# Side-chain edits in a minibinder against a putative GIY-YIG endonuclease

The target is a putative GIY-YIG endonuclease from unclassified viruses, or possibly one domain of it.

Target sequence: MSTKAQYSVYCLKRVDIDGHAANRRKTYVGCTNNLKKRLREHNGEITGGAKSTRGGSWKFMFYVTGFPSRETALSCEKRFHLLRTRDRARGLVTVLSKDRWPRSRGKADIIPSDFDLVLYCNAKDFEGLEIPPYVTVHDLALK

Starting minibinder: EIKESELSKKSREKVEEYKRYFRKRYKGYKVKFKIKRYGNSLWLIGYAEGKEPSILFPKLSLKKR

Structure prediction before any mutation:
Amino acid sequence: MSTKAQYSVYCLKRVDIDGHAANRRKTYVGCTNNLKKRLREHNGEITGGAKSTRGGSWKFMFYVTGFPSRETALSCEKRFHLLRTRDRARGLVTVLSKDRWPRSRGKADIIPSDFDLVLYCNAKDFEGLEIPPYVTVHDLALK
Amino acid sequence: EIKESELSKKSREKVEEYKRYFRKRYKGYKVKFKIKRYGNSLWLIGYAEGKEPSILFPKLSLKKR
């Protein structure tokens, strides 16, 4: 039986270096329908990781769930990548605060506030940011 | 614990907006709210019976002196 398709946009942070390796990627943003498996893939515990994450140890910095389809999650990921920002928390808030996300020719804009999005994060990483009210936030540190 | 009466007028209005979304998401659940200080910020925390606590608005301000 296939699993129910639930799509997430996630950000990984690298945890096996102290930040001295200037040429090494320190974060990674992606989209998946299986967060647990995807994390294992990036960590090299199973096959399927990305070239840019090879050789690293990674943990979720945050992930967003509640996208109704693969297309809506991919649109969020694309909007995030277009920002070209190193400040991943601020970048996410910028994307989630947009009234609409454009789509290709002939398709209506995506309205993210119509979704029941849930952000999982360490809340201190978002200190000083205003997260839009339609987004539910669960602080992993409060567990 | 910070009381809602200690918040600026703008912050109290924002709290009511965030509560409205939270109540809609958890329609049918017993809910309550608290304001807590985290570092240099004030956060609204929403509780729904049987669910993990939610941070609803991490940027609030107190009344001016």

All structures and outcomes here come from computed predictions of the interface, and none from measurement.

## Helix 1 and the target loop around P133

The first candidate carries Y18Q, Y21R and N40D. In the binder's helix 1, Y18 hydrogen-bonds to the backbone of target I131 and lies against P132 and P133, while Y21 rests on target P133 and Y134. Binder loop residue N40 bonds through its backbone to target E127. The combination is predicted to be strongly deleterious, and the starting design remains the parent, the design on which further edits are made. No reliable binding arrangement emerges. Aromatic rings stack well on proline, so losing the tyrosines is a plausible cause, though D40 could also repel target E127.

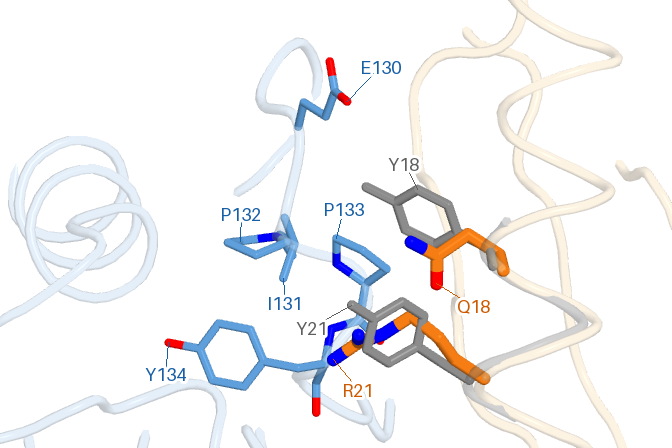
Y18Q and Y21R overlaid on the parent's pose near target I131 to Y134, with old side chains gray, new ones orange and target residues blue. In every panel, a dashed line is a polar contact in that particular model; the text goes by what most predictions agree on, which may be fewer bonds.

Next come E17I, Y29R and K34F. Binder E17, in helix 1, leans on target P133, whereas Y29 in a loop and K34 in strand 1 have no consistent partner on the target. These edits are predicted to be beneficial, and all three pass into the new parent. I17 still meets target P133, and the other two positions remain disengaged. A nonpolar side chain probably suits the proline ring better than glutamate does, but this candidate cannot separate the three effects.

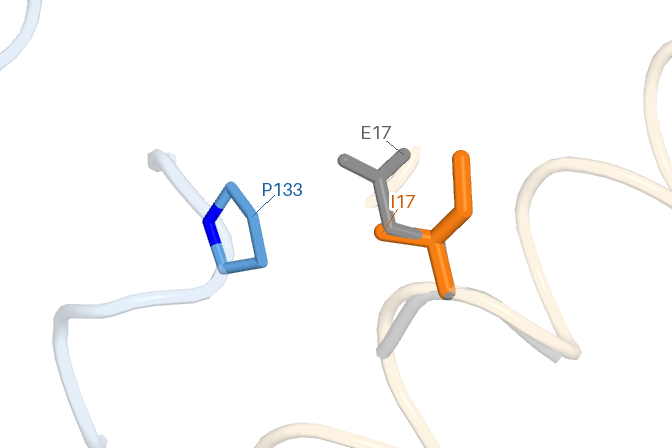
E17I beside target P133.

R25I changes a helix 1 arginine that lies against target D116 and T136, hydrogen-bonding to T136 and to the backbone of D116. On its own, this edit is predicted to be strongly deleterious. The binder can no longer be placed with confidence. Isoleucine is short and has no side-chain hydrogen-bond donors, which suggests that this site needs arginine's reach and polar tip.

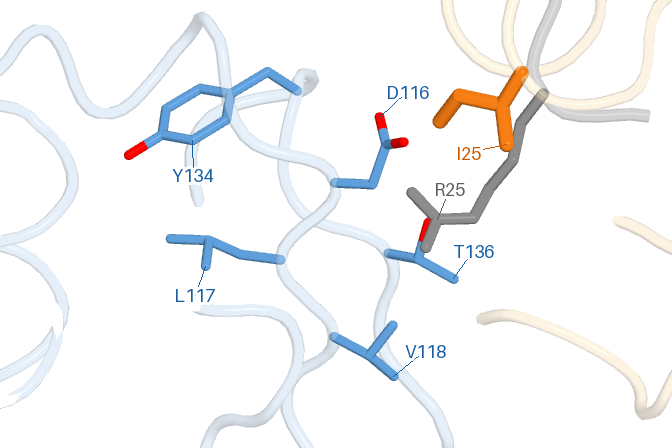
R25I with target D116, L117, Y134 and T136.

G39K, E52Q and I55L are made together. Binder loop residue G39 grazes target E127, and E52, in another loop, grazes target H138 and K143. In strand 3, I55 forms a backbone-to-backbone hydrogen bond with target V137. The predicted effect is strongly deleterious, leaving no dependable complex to inspect. Leucine might support the strand pairing less well, or the loop might need glycine's flexibility.

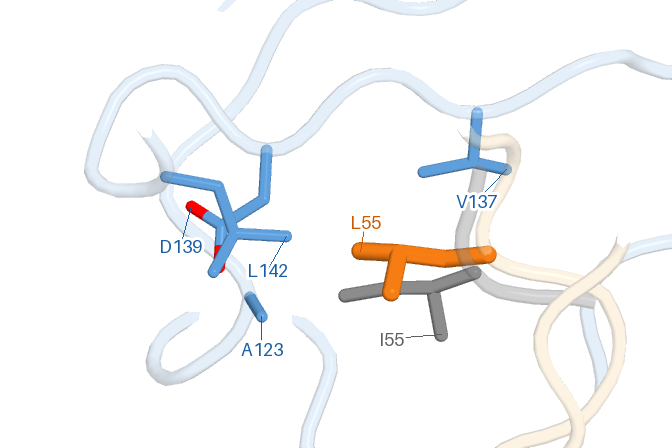
I55L near target A123, V137, D139 and L142.

I17K places a charge where the parent's helix 1 isoleucine touches target P133. It is predicted to be deleterious, so I17 stays. The lysine makes only faint contact with the proline. Because this edit stands alone, it supports the inference that binder position 17 prefers a nonpolar surface.

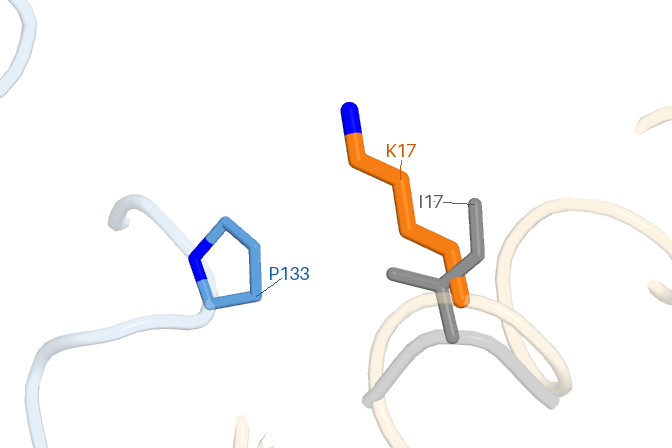
I17K next to target P133.

Another candidate combines Y18N, I55F and K59H. Binder Y18 engages target I131 to P133, I55 pairs with the backbone of target V137, and the binder's loop residue K59 lies along target E130. Together the edits are predicted to be strongly deleterious, and the binder's placement becomes uncertain. Asparagine probably cannot both cover the prolines and reach the backbone as tyrosine does, although either accompanying edit could contribute.

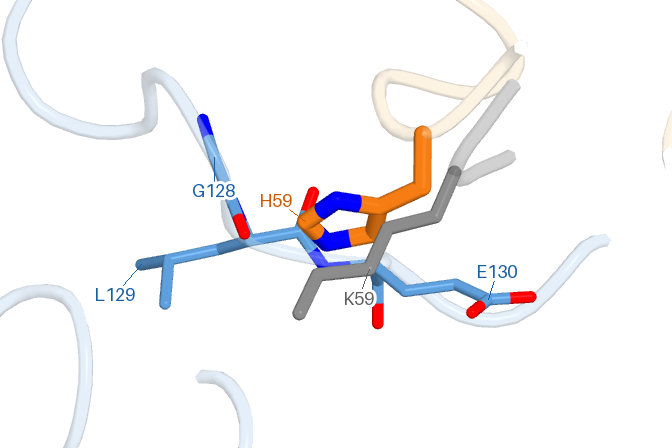
K59H superimposed on the parent's pose, with target G128, L129 and E130.

## Contacts along target A123 to H138

Y21H, Y26E and Y38R replace three binder tyrosines. Y21 covers target P133 and Y134, loop residue Y26 brushes target T136 and H138, and Y38 in strand 1 sits against target K124 in this parent. The set is predicted to be neutral and is not carried forward. H21 keeps both partners, E26 has no lasting contact, and R38 just reaches target E127. A smaller flat ring appears adequate at position 21, and the other tyrosines seem dispensable, unless gains and losses cancel.

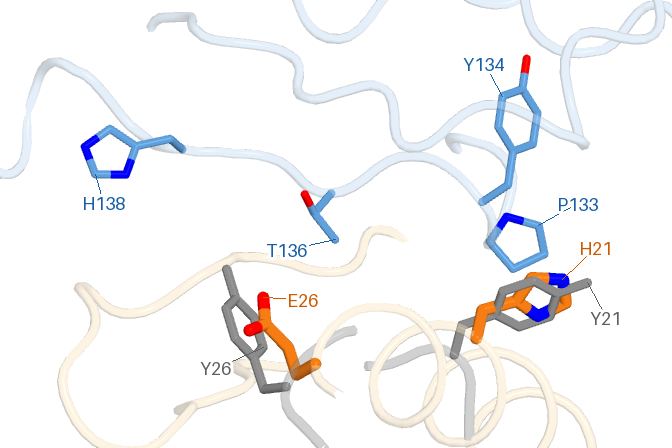
Y21H and Y26E with target P133, Y134, T136 and H138.

The next edits are K14P, Y38F and E52D. In helix 1, K14 forms a salt bridge with target E130. Binder Y38 contacts target K124, and E52 skims target H138 and K143. This candidate is predicted to be strongly deleterious, with no well-defined docking. Proline is the natural suspect, since it removes the charge and tends to break helices, but its effect is not isolated.

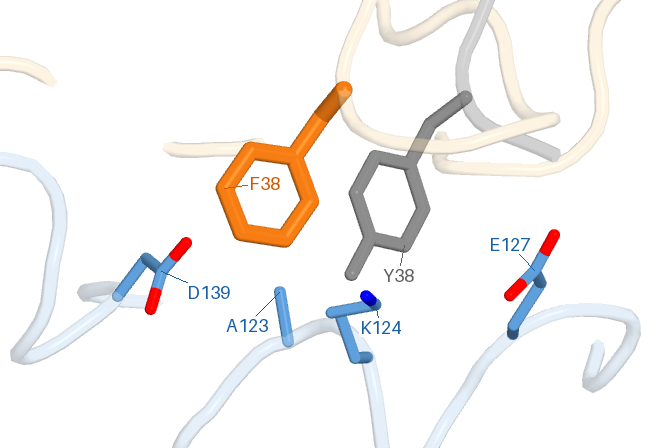
Y38F among target A123, K124, E127 and D139.

F57R alters a binder loop residue whose ring touches target A123, F126, I131 and V137, and whose backbone bonds to that of I131. The edit is predicted to be neutral, and the parent keeps F57. Arginine preserves both the packing and the backbone bond with target I131 and adds a hydrogen bond to the backbone of F126. Elsewhere, binder R25 gains a salt bridge with target D116. These polar contacts may offset the lost packing, or the ring may contribute little to begin with.

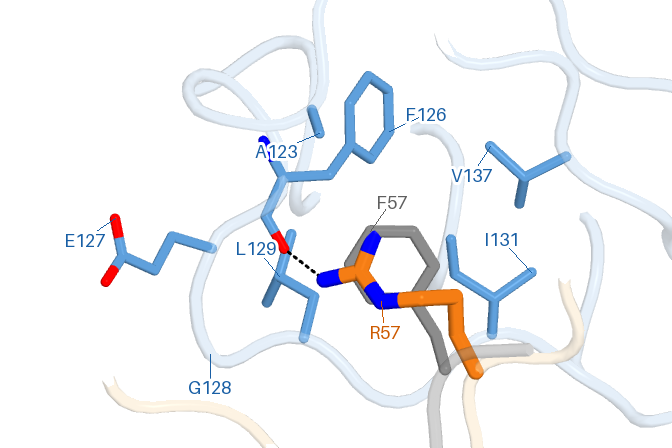
F57R with target A123, F126, I131 and V137.

R25L, Y38E and K59A act on separate patches: binder R25 bonds to target D116 and T136, Y38 meets target K124, and K59 meets target E130. The prediction is strongly deleterious, and no trustworthy arrangement is found. Leucine lacks arginine's hydrogen-bonding tip, so the result agrees with R25I, though the other edits may add to the damage.

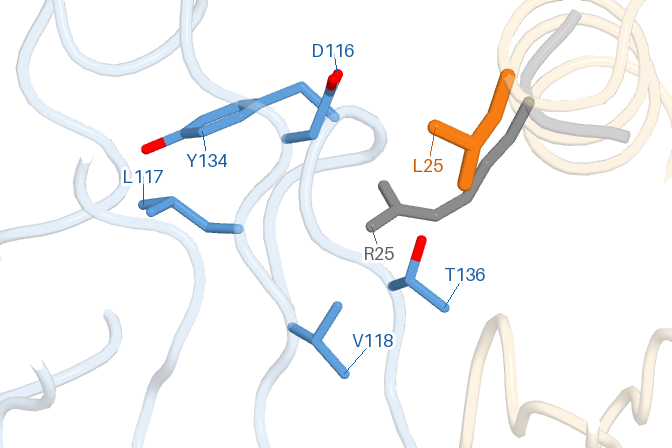
R25L near target D116, L117, Y134 and T136.

## The binder's loops and strands beside target E127 to I131

F57I, P58H and K59F rewrite a continuous stretch of binder loop. F57 holds target I131 and nearby nonpolar residues, P58 lightly touches target E130, and K59 rests against that same glutamate. The result is predicted to be strongly deleterious. I57 loses steady contact, including the backbone bond, while H58 now meets target I131 and F59 spreads over target G128 to E130. The hydrogen bond to target E127 passes from binder N40 to S41. The loop seems to have shifted, and its new packing probably cannot replace the backbone pairing.

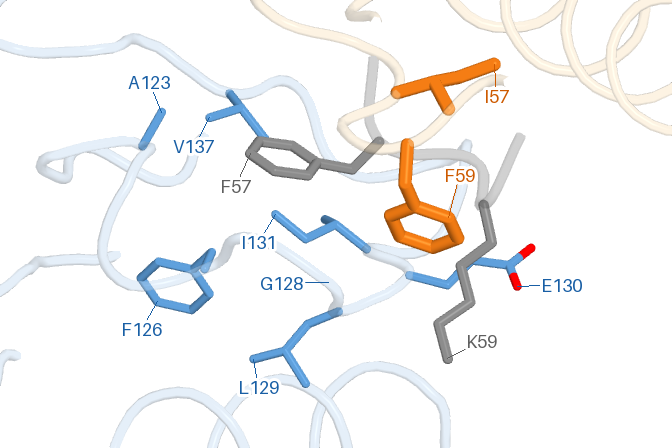
F57I and K59F with target F126, G128 to I131, and V137.

N40H edits the binder loop residue whose backbone bonds to target E127. Its predicted effect is neutral, so the parent is unchanged. H40 makes the same bond, and binder S41 comes to rest against that glutamate. The swap is presumably tolerated because the bond does not use the side chain.

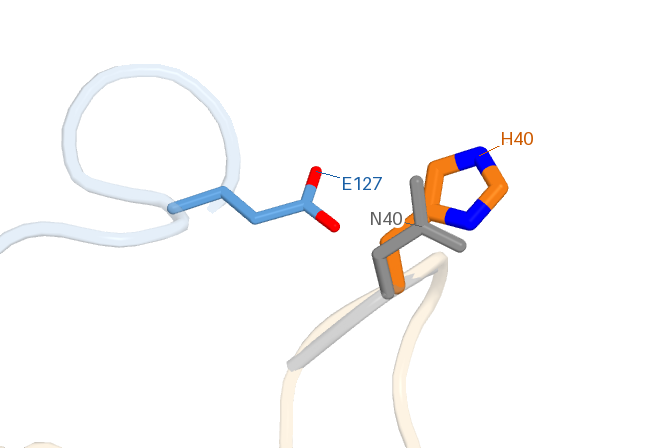
N40H beside target E127.

The following candidate has I17L, Y38F and W43R. Binder I17 touches target P133, Y38 touches target K124, and W43 in strand 2 touches target A123. It is predicted to be beneficial and becomes the parent. L17 stays on the proline, F38 and R43 only graze target E127, and binder N40 loses its backbone bond. These contacts do not explain the gain. Leucine favors helices more than isoleucine does, which may help, but no single edit can take the credit.

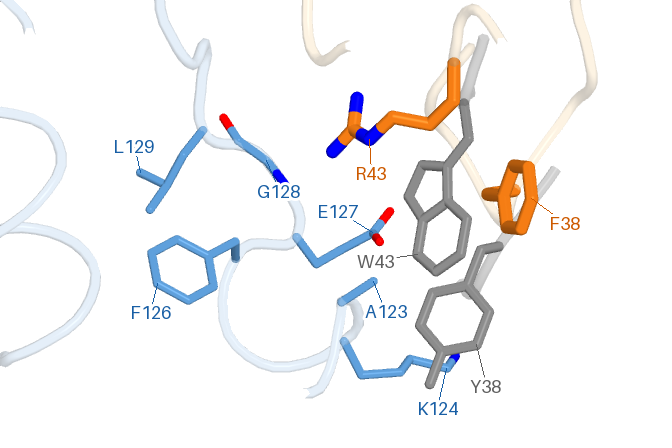
W43R and Y38F near target A123, K124, F126 and E127.

P58N replaces the binder loop proline, which has only a glancing contact with target E130. This single edit is predicted to be strongly deleterious, and the complex becomes poorly defined. So slight a contact hardly accounts for the loss. More likely, proline's restricted backbone shapes the loop so that neighboring position 57 can pair with target I131.

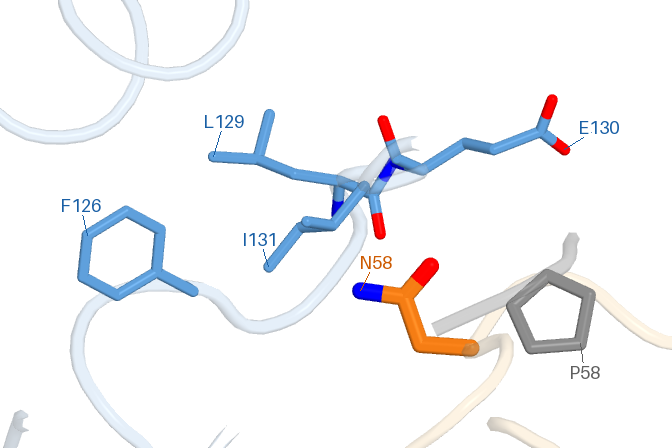
P58N overlaid on the parent's pose, with target F126, L129, E130 and I131.

## Helix and loop contacts around target I131 and T136

Y18D, F57D and P58R introduce three charges. Binder Y18 and F57 both bond to the backbone of target I131, with Y18 also covering target P132 and P133, and F57 touching target F126, I131 and V137. Binder P58 brushes target E130. The edits are predicted to be strongly deleterious, with no credible placement of the binder. Aspartates are probably poor partners for these nonpolar surfaces, and P58N suggests that losing the proline could be enough by itself.

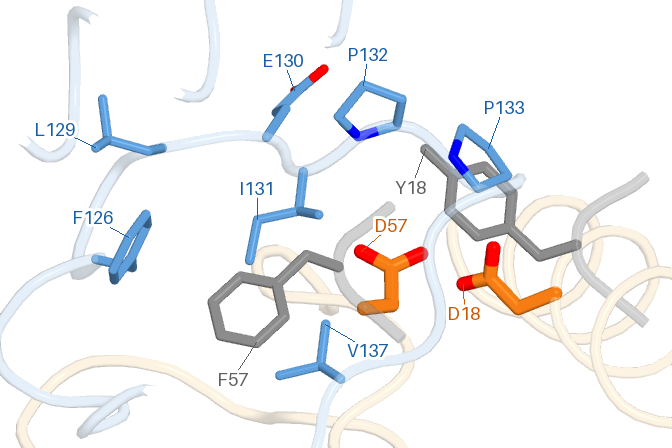
F57D and Y18D with target F126, I131, P132, P133 and V137.

F57V shrinks the binder side chain that lies against target F126, I131 and V137. The edit is predicted to be beneficial and is carried into the parent. Valine retains only the packing and backbone bond with target I131, so the contacts offer no direct reason for the gain. A compact side chain may let the loop settle more comfortably. The similar isoleucine lost this contact earlier, but there P58 and K59 changed too.

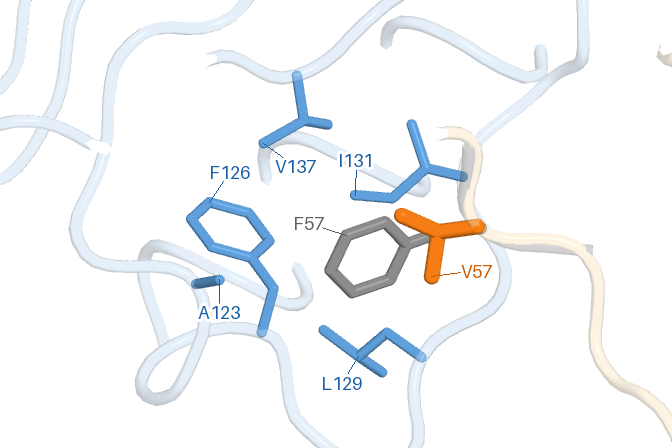
F57V among target F126, L129, I131 and V137.

R25M, G39K and N40R come together. In this parent, binder R25 lies against target D116 and T136 and hydrogen-bonds to T136 and the backbones of L117 and Y134. Binder G39 and N40 skim target E127. The candidate is predicted to be strongly deleterious, and its docking is unresolved. Methionine is long but cannot donate arginine's hydrogen bonds, a likely cause. G39K also appeared in an earlier deleterious combination and may share the blame.

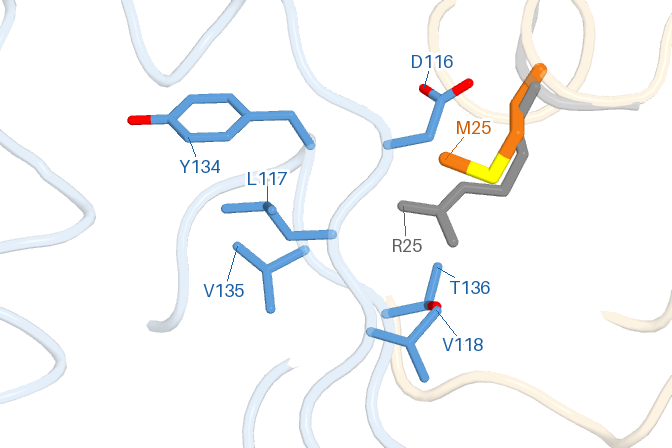
R25M superimposed on the parent's pose near target D116, L117, Y134 and T136.

Y18W, R43W and S54Q span helix and sheet. Binder Y18 engages target I131 to P133, R43 now grazes target A123, and S54 in strand 3 sits against target T136. The predicted outcome is strongly deleterious, with no reliable bound structure. Earlier parents accommodated W43, so suspicion falls more on the other edits. Tryptophan may not reproduce tyrosine's hydrogen bond, and glutamine may crowd target T136.

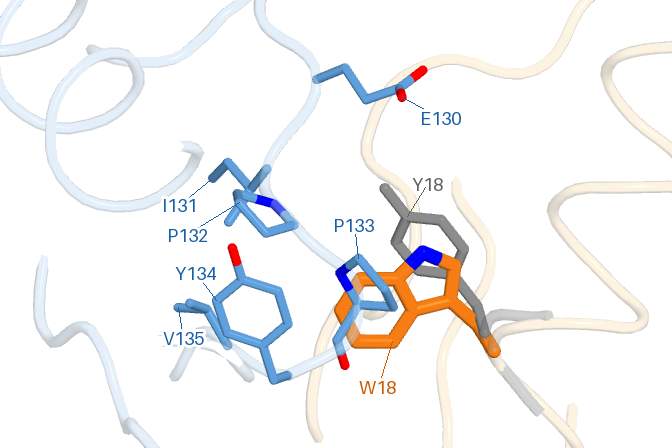
Y18W overlaid on the parent's pose, with target E130 to V135.

## What this target wants from a binder

The best design is the F57V candidate, which differs from the start by E17L, Y29R, K34F, Y38F, W43R and F57V. Together these edits are predicted to be strongly beneficial, and the interface is modelled with confidence.

Final sequence: EIKESELSKKSREKVELYKRYFRKRYKGRKVKFFIKRFGNSLRLIGYAEGKEPSILVPKLSLKKR

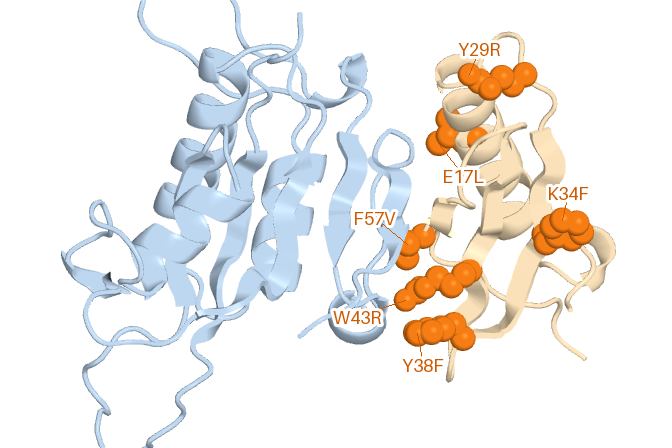
The final complex, with the target pale blue, the binder pale orange and side chains that differ from the start as orange spheres.

The predictions favor a binder that grips target E130 to V137 with a helix, a strand and a loop. On the helix, they favor a nonpolar residue such as leucine at 17 against target P133, tyrosine at 18 to cover the prolines and bond to target I131, and a flat ring at 21. Arginine at 25 supplies hydrogen bonds around target T136, and lysine at 14 pairs with target E130. Single edits support the preferences at 17 and 25, while the rest are inferred from combinations.

Along the strand and loop, the predictions favor keeping the backbone pairing of binder I55 with target V137 and of binder position 57 with target I131. Valine does best among the residues tried at 57, and proline is favored at 58 despite its slight contact. Binder positions 38, 40 and 43 appear more forgiving.

The clearest things to avoid are a nonpolar replacement for R25, lysine at 17 and the loss of P58. Edits to binder K14, Y18, G39, E52, S54, I55 and K59 occur only in strongly deleterious combinations, so they call for caution, although their individual costs are unknown.